Interface variants of a minibinder against FMN-dependent NADH:quinone oxidoreductase

A tyrosine on a strand of FMN-dependent NADH:quinone oxidoreductase marked the target site, beside a hydrophobic patch of leucines and phenylalanines. A 77-residue minibinder met this surface with two helices and their connecting loop. Every structure and outcome reported here was computed rather than measured.

Target sequence: MKILQVNSSARNFANGVGSVSSQLAGELVARLRDGEPTASVVVRDLARTPHPVLDEAALQALFTPADQRTPAQAERVALDDALIAEIQAADVVVIAAPMFNFGITAQLKNWIDAIARAKVTFQYTANGPEGLLKGKRVHVVLTRGGVYRDQASDNQVPYLRQVLGFLGMTDVEFIYAERQGMGPEASAQGVAEAREQIAALLQLGTATA

Starting binder: GPSYLANLTPEEREIAKQKAVERFGKMFDGYPDLQGSMAKFQQFYQYIKELQRDEPDMSQEEFEAKLDEFLEKLRKQ

Predicted starting complex, target first:
Amino acid sequence: MKILQVNSSARNFANGVGSVSSQLAGELVARLRDGEPTASVVVRDLARTPHPVLDEAALQALFTPADQRTPAQAERVALDDALIAEIQAADVVVIAAPMFNFGITAQLKNWIDAIARAKVTFQYTANGPEGLLKGKRVHVVLTRGGVYRDQASDNQVPYLRQVLGFLGMTDVEFIYAERQGMGPEASAQGVAEAREQIAALLQLGTATA
Amino acid sequence: GPSYLANLTPEEREIAKQKAVERFGKMFDGYPDLQGSMAKFQQFYQYIKELQRDEPDMSQEEFEAKLDEFLEKLRKQ
């Protein structure tokens, strides 16, 4: 089993301090590894190694045939290729996705833009586009300052279902750590609830395996 | 000659659809905009329907040239 962990917080998580979403994603990955001793883990930490924005130069590089690219264009495409290779190889994807300004972080958006590639991660068919990132189980660890679960104001969940689904990732489960901005007691309860959701997911996976 | 698209068998029509999809895919190889790709594919498919309706006497060579011309226009949008 190959696990890809994507940390998309603007803040690092190191030595038990920092991003709550990265912390909880790491806890889920550790528990998945405990159940599968031969599992390998790749950590893509977008806080420590941010991915460049999809700008005009990047678009020109992508639209330039590979044998006609300048060294600078080839180097830019190789950065995106590395992210694509990581997710293509993964059986399980764990995304740490904190809410920032009511949506996903710019870091996560840059990762999404880098993995969206016609004829590589999706393709055209007579019946429309088809996602190629198939057979993957996706866990998204959502953190937010307030409470947004199952409300129209949640702009993370519908967006992530749509974009991941388009790419072929239709088995998506969300883990909610809410109330992170409502004081220490509420924050601790939000984290505890997320840990209960993690435990429940692992129990259901065991029962259906 | 006579209406190329109108004279296709069901099997030949399926092959023609696959060739048109391949032309679209080649023109937009590496394109990173998911919603934009879907929108452009819908416009391309609609254009094919309009050619079938409005220019029934088109030869295969003329049909394929019009597809390539339209795809170039879509790519520049």

Each candidate was made from the baseline, the best design up to that point.

The first candidate carried p.Val21His in helix 1, where the binder's valine rested against target Tyr124, Thr125 and Ala126. Set against the baseline, its predicted binding was far inferior. No reliable complex emerged, suggesting that the larger, more polar histidine fitted poorly against the strand.

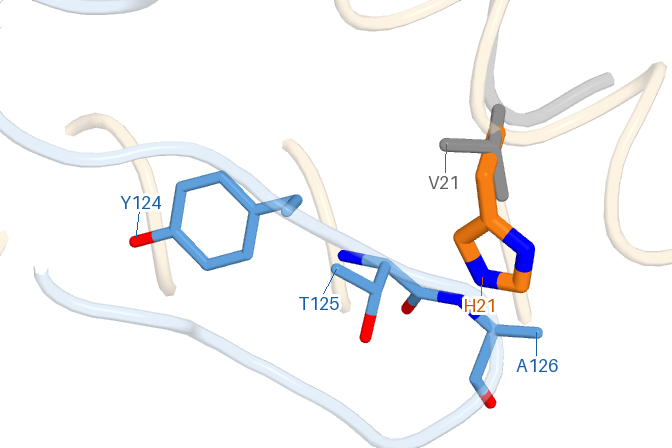
The p.Val21His edit, with the old side chain gray, the new one orange, and target Tyr124, Thr125 and Ala126 blue. Each close-up shows one of several predicted models, with close polar atoms joined by dashes; only those that persist from model to model count as bonds in the text.

The edit p.Leu34Ile changed a helix 2 leucine that touched target Ala116, Phe122, Phe166 and Leu167. With it in place, predicted binding was about the same, and leucine was kept. Isoleucine lost Leu167, but its backbone hydrogen-bonded to target Tyr124, which now touched binder Met38 and no longer Val21. Similar hydrophobic bulk probably explained the tolerance.

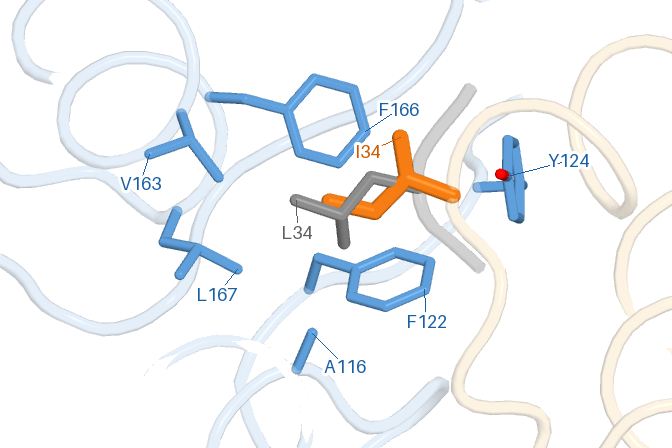
The p.Leu34Ile edit among target Ala116, Phe122, Tyr124, Phe166 and Leu167.

The edits p.Asp29Glu, p.Tyr31Glu and p.Pro32Met came together in the binder's loop. Asp29 had formed a salt bridge with target Lys119, Tyr31 had touched Phe63 and shared a backbone hydrogen bond with Ala118, and Pro32 had nestled among Leu54, Leu59, Leu62 and Phe63. Predicted affinity worsened sharply, leaving no dependable binding mode. A charge beside Phe63 may have been costly, but no edit was isolated.

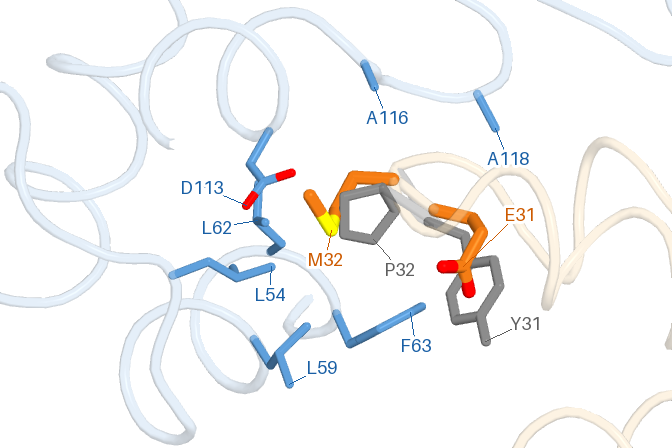
The p.Pro32Met and p.Tyr31Glu edits near target Leu54, Leu59, Leu62, Phe63 and Ala118.

Another candidate combined p.Phe24Met, p.Asp29Glu and p.Met38Ser. On the target, the helix 1 phenylalanine had touched Tyr124, the aspartate Lys119, and the helix 2 methionine Pro129 and Phe166. Its modelled binding proved far inferior to the baseline's. Its placement was uncertain, perhaps because both helices gave up hydrophobic surface at once.

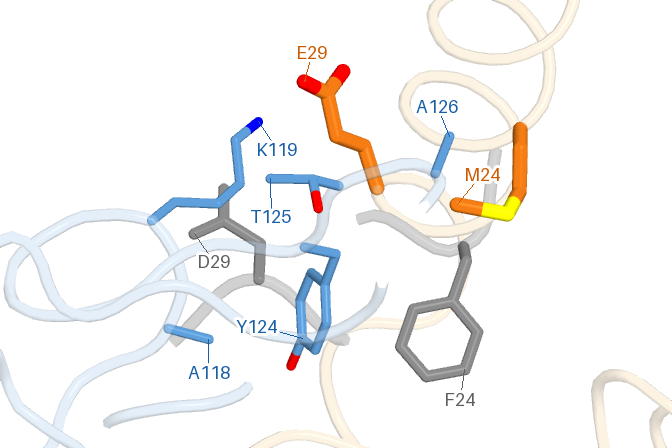
The p.Phe24Met and p.Asp29Glu edits, laid onto the baseline pose, near target Lys119 and Tyr124.

On its own, p.Met38Ala shortened the side chain that reached target Pro129 and Phe166. With alanine there, binding was predicted to be much weaker. No convincing complex formed, which suggested that a methyl group was too small to fill this space.

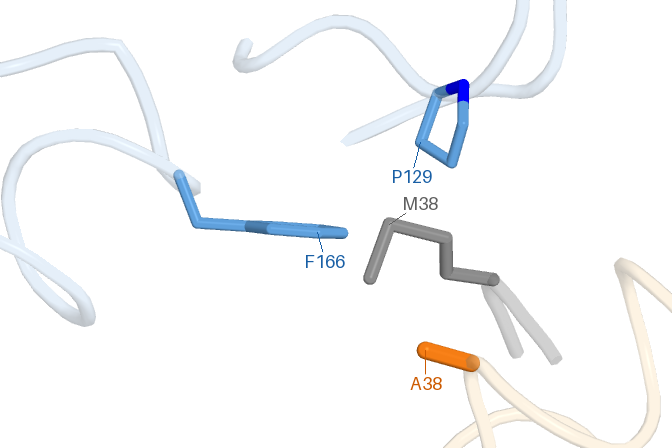
The p.Met38Ala edit, laid onto the baseline pose, beside target Pro129 and Phe166.

The edit p.Gly30Phe replaced a loop glycine whose backbone hydrogen-bonded to that of target Ala118. Computed affinity fell steeply, and the binder could not be placed reliably. Glycine allows tight approaches and unusual backbone angles, either of which a bulky ring might have prevented.

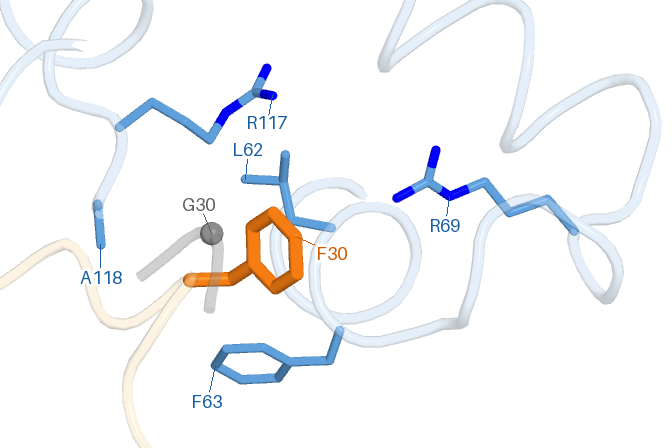
The p.Gly30Phe edit near target Leu62, Phe63, Arg69, Arg117 and Ala118.

The next candidate joined p.Phe24Tyr, p.Gly30Asn and p.Tyr31Phe. Binder Phe24 had leaned on target Tyr124, both loop residues had bonded to the backbone of target Ala118, and Tyr31 had also touched Phe63. Compared with the baseline, its predicted binding was far poorer. No trustworthy arrangement resulted. Losing the glycine was again a plausible cause, although the aromatic swaps could have contributed.

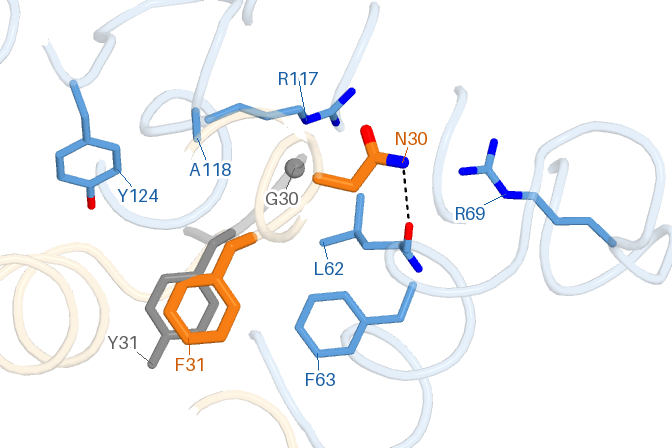
The p.Tyr31Phe and p.Gly30Asn edits near target Leu62, Phe63, Arg117 and Ala118.

In helix 2, p.Phe41Glu removed a ring that lay against target Gly128. With glutamate in place, modelled binding was much weaker, and no clear interface remained. The flat surface at a glycine can accommodate a ring, whereas a carboxylate there would probably have shed water without finding a partner.

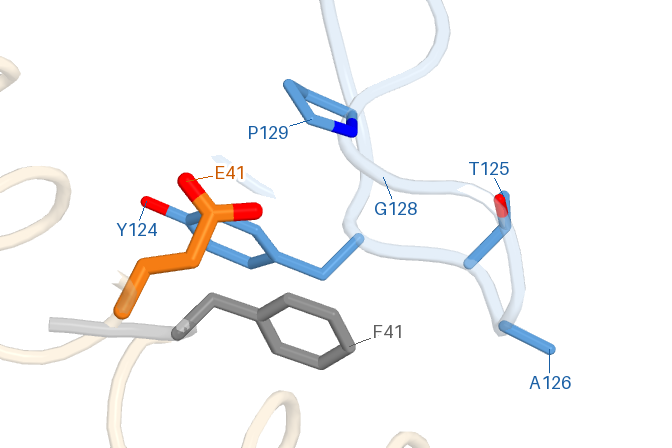
The p.Phe41Glu edit beside target Tyr124, Ala126, Gly128 and Pro129.

The edits p.Pro32Lys, p.Leu34Pro and p.Met38Leu spanned the hydrophobic patch. The original residues had touched, respectively, the target's leucine cluster and Phe63, the surface around Phe122 and Phe166, and Pro129 and Phe166. Predicted affinity worsened greatly, with no credible docking. Proline may have distorted helix 2, and lysine may have suited the leucines poorly, but these effects were not separated.

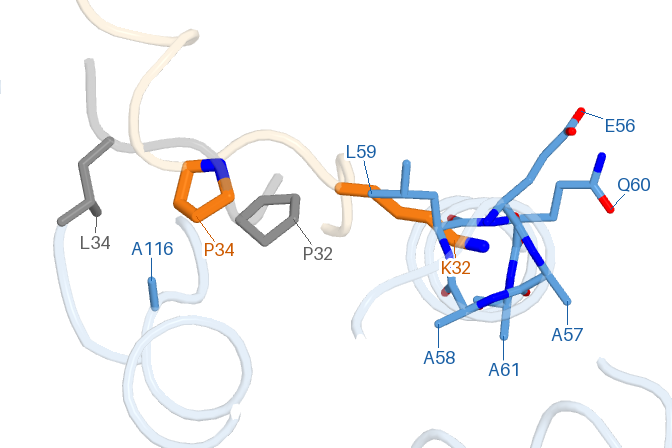
The p.Pro32Lys and p.Leu34Pro edits, laid onto the baseline pose, near target Glu56 through Ala61 and Ala116.

The edit p.Gly25Asn added a side chain to helix 1, where glycine only grazed target Lys119 and Tyr124. Set against the baseline, this candidate's predicted binding was far superior, and it became the new baseline. Asn25 packed against both residues and hydrogen-bonded to the Tyr124 backbone, while binder Val21 lost touch with target Ala126. The amide probably filled a gap and satisfied an exposed polar group on the strand.

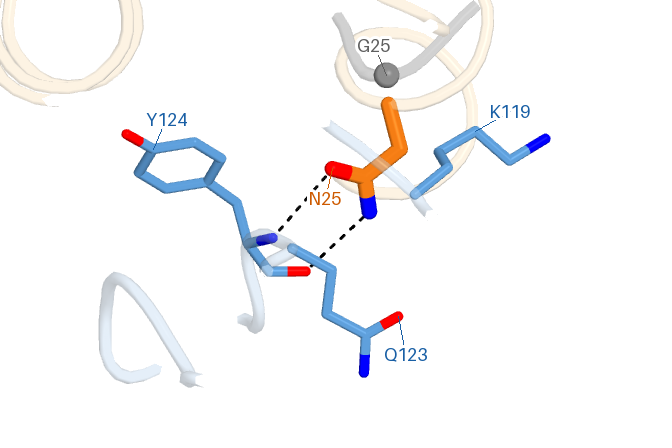
The p.Gly25Asn edit beside target Lys119, Gln123 and Tyr124.

To that design were added p.Gln18Glu, p.Met38Arg and p.Tyr45Met. Binder Gln18, in helix 1, had made no persistent contact. In helix 2, the Met38 backbone by then hydrogen-bonded to target Tyr124, and Tyr45 bonded to the backbone of target Ala126. With these edits in place, predicted binding was stronger, and all three were carried forward. Arg38 kept the backbone bond and also packed against Tyr124, whereas neither Glu18 nor Met45 engaged the target consistently. Binder Lys17 now touched Ala126 and bonded to its backbone. Arginine's long chain may have supplied bulk that alanine lacked, but no single edit could be credited.

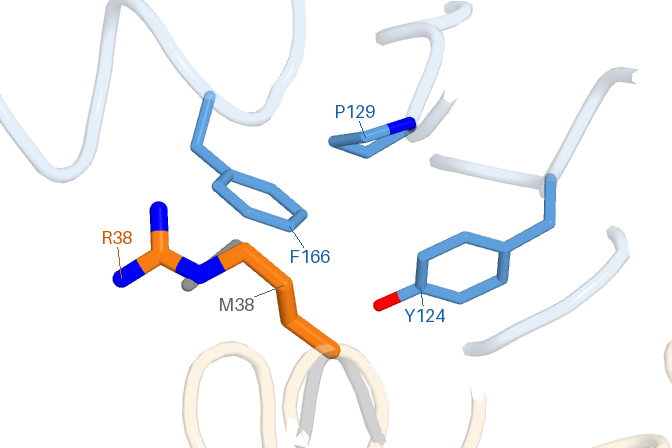
The p.Met38Arg edit near target Tyr124, Pro129 and Phe166.

In the loop, p.Pro32Asn replaced the ring seated among target Leu54, Leu59, Leu62 and Phe63. Computed affinity worsened, so proline stayed. Asparagine kept Leu54 and reached target Ala116 but lost the rest, probably because a polar amide matched this oily surface poorly.

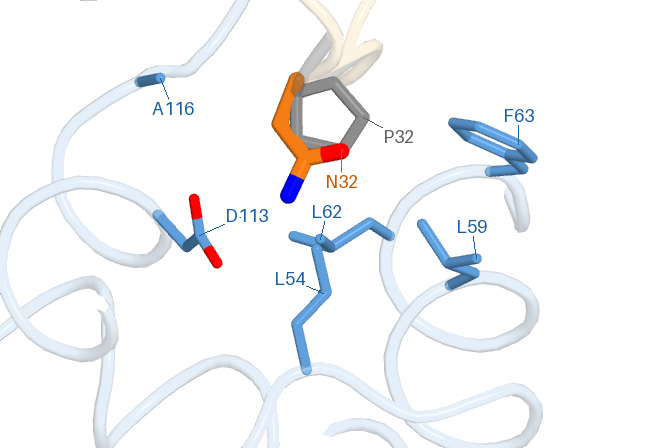
The p.Pro32Asn edit among target Leu54, Leu59, Leu62, Phe63 and Ala116.

The edit p.Glu14Asp shortened a helix 1 residue that merely brushed target Ala126. Its modelled binding was comparable to the baseline's, and it was not adopted. Aspartate made no lasting contact, consistent with a peripheral position.

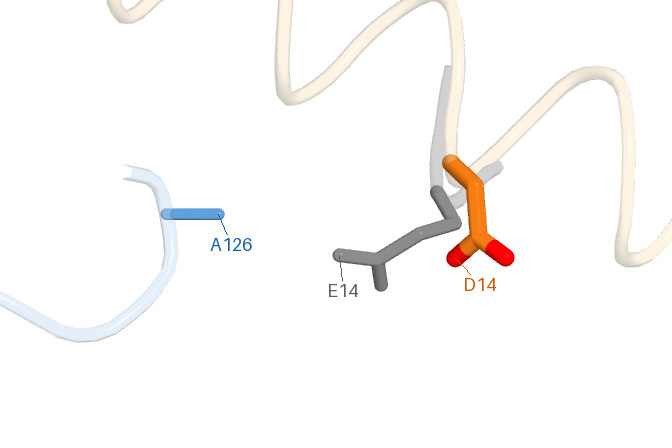
The p.Glu14Asp edit with target Ala126.

A further candidate carried p.Lys26Asn, p.Arg38Asn and p.Phe41Asn. Binder Lys26, in helix 1, had skimmed target Lys119. Arg38 and Phe41 both lay against target Tyr124 in this baseline, the former also bonding to it through its backbone. With the asparagines in place, predicted binding was far weaker, and the complex was poorly defined. Stripping large side chains from around Tyr124 was a likely, though unisolated, cause.

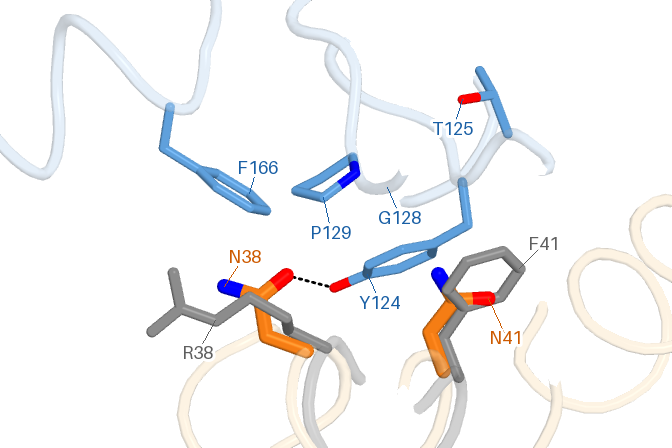
The p.Arg38Asn and p.Phe41Asn edits near target Tyr124, Gly128, Pro129 and Phe166.

The edits p.Lys17Tyr, p.Tyr31Phe and p.Leu34Gly were made together. On the target, the lysine had engaged Ala126, the tyrosine Phe63 and Ala118, and the leucine Ala116, Phe122, Phe166 and Leu167. Predicted affinity dropped sharply, and no reliable placement was found. Glycine may have emptied the hydrophobic patch and loosened helix 2, though the other edits could have shared the blame.

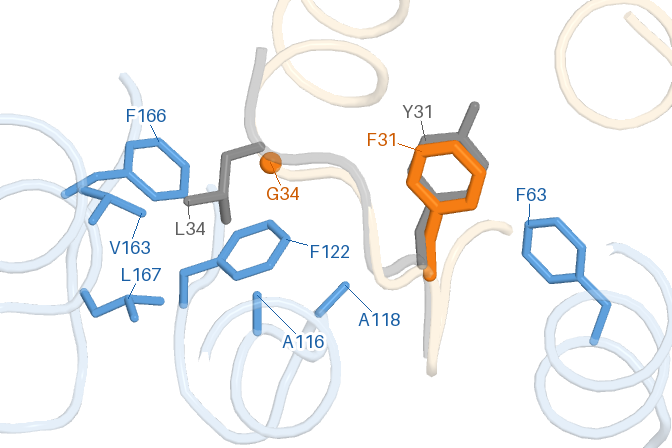
The p.Tyr31Phe and p.Leu34Gly edits near target Phe63, Ala118, Phe122, Phe166 and Leu167.

The best design overall carried p.Gln18Glu, p.Gly25Asn, p.Met38Arg and p.Tyr45Met. Its interface was modelled with confidence, and its predicted binding far exceeded that of the starting binder.

Final binder: GPSYLANLTPEEREIAKEKAVERFNKMFDGYPDLQGSRAKFQQFMQYIKELQRDEPDMSQEEFEAKLDEFLEKLRKQ

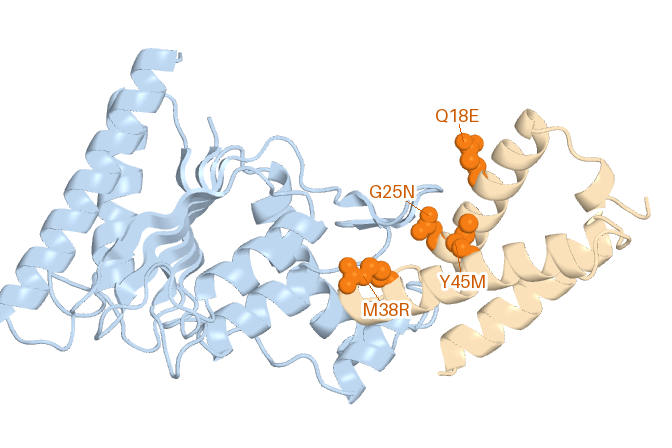
The final complex, with the target pale blue, the binder pale orange and the side chains that differ from the start as orange spheres.

Overall, the predictions favored a binder that surrounded target Tyr124. Helix 1 supplied compact Val21, aromatic Phe24 and Asn25, whose small amide reached the strand backbone and gave the only isolated gain. Helix 2 supplied hydrogen-bonding Ser37, a long side chain such as arginine or methionine at position 38, and aromatic Phe41. Nearby, the hydrophobic patch was suited by leucine or isoleucine at binder position 34 and proline at 32. The backbones of binder Gly30 and Tyr31 paired with target Ala118, and binder Asp29 offset the charge of target Lys119. Binder Lys17 and Arg75 bonded to the target backbone at Ala126 and Phe63, respectively, although neither was tested alone. The predictions disfavored histidine at 21, bulk at 30, a polar replacement at 32, truncation at 38 and negative charge at 41.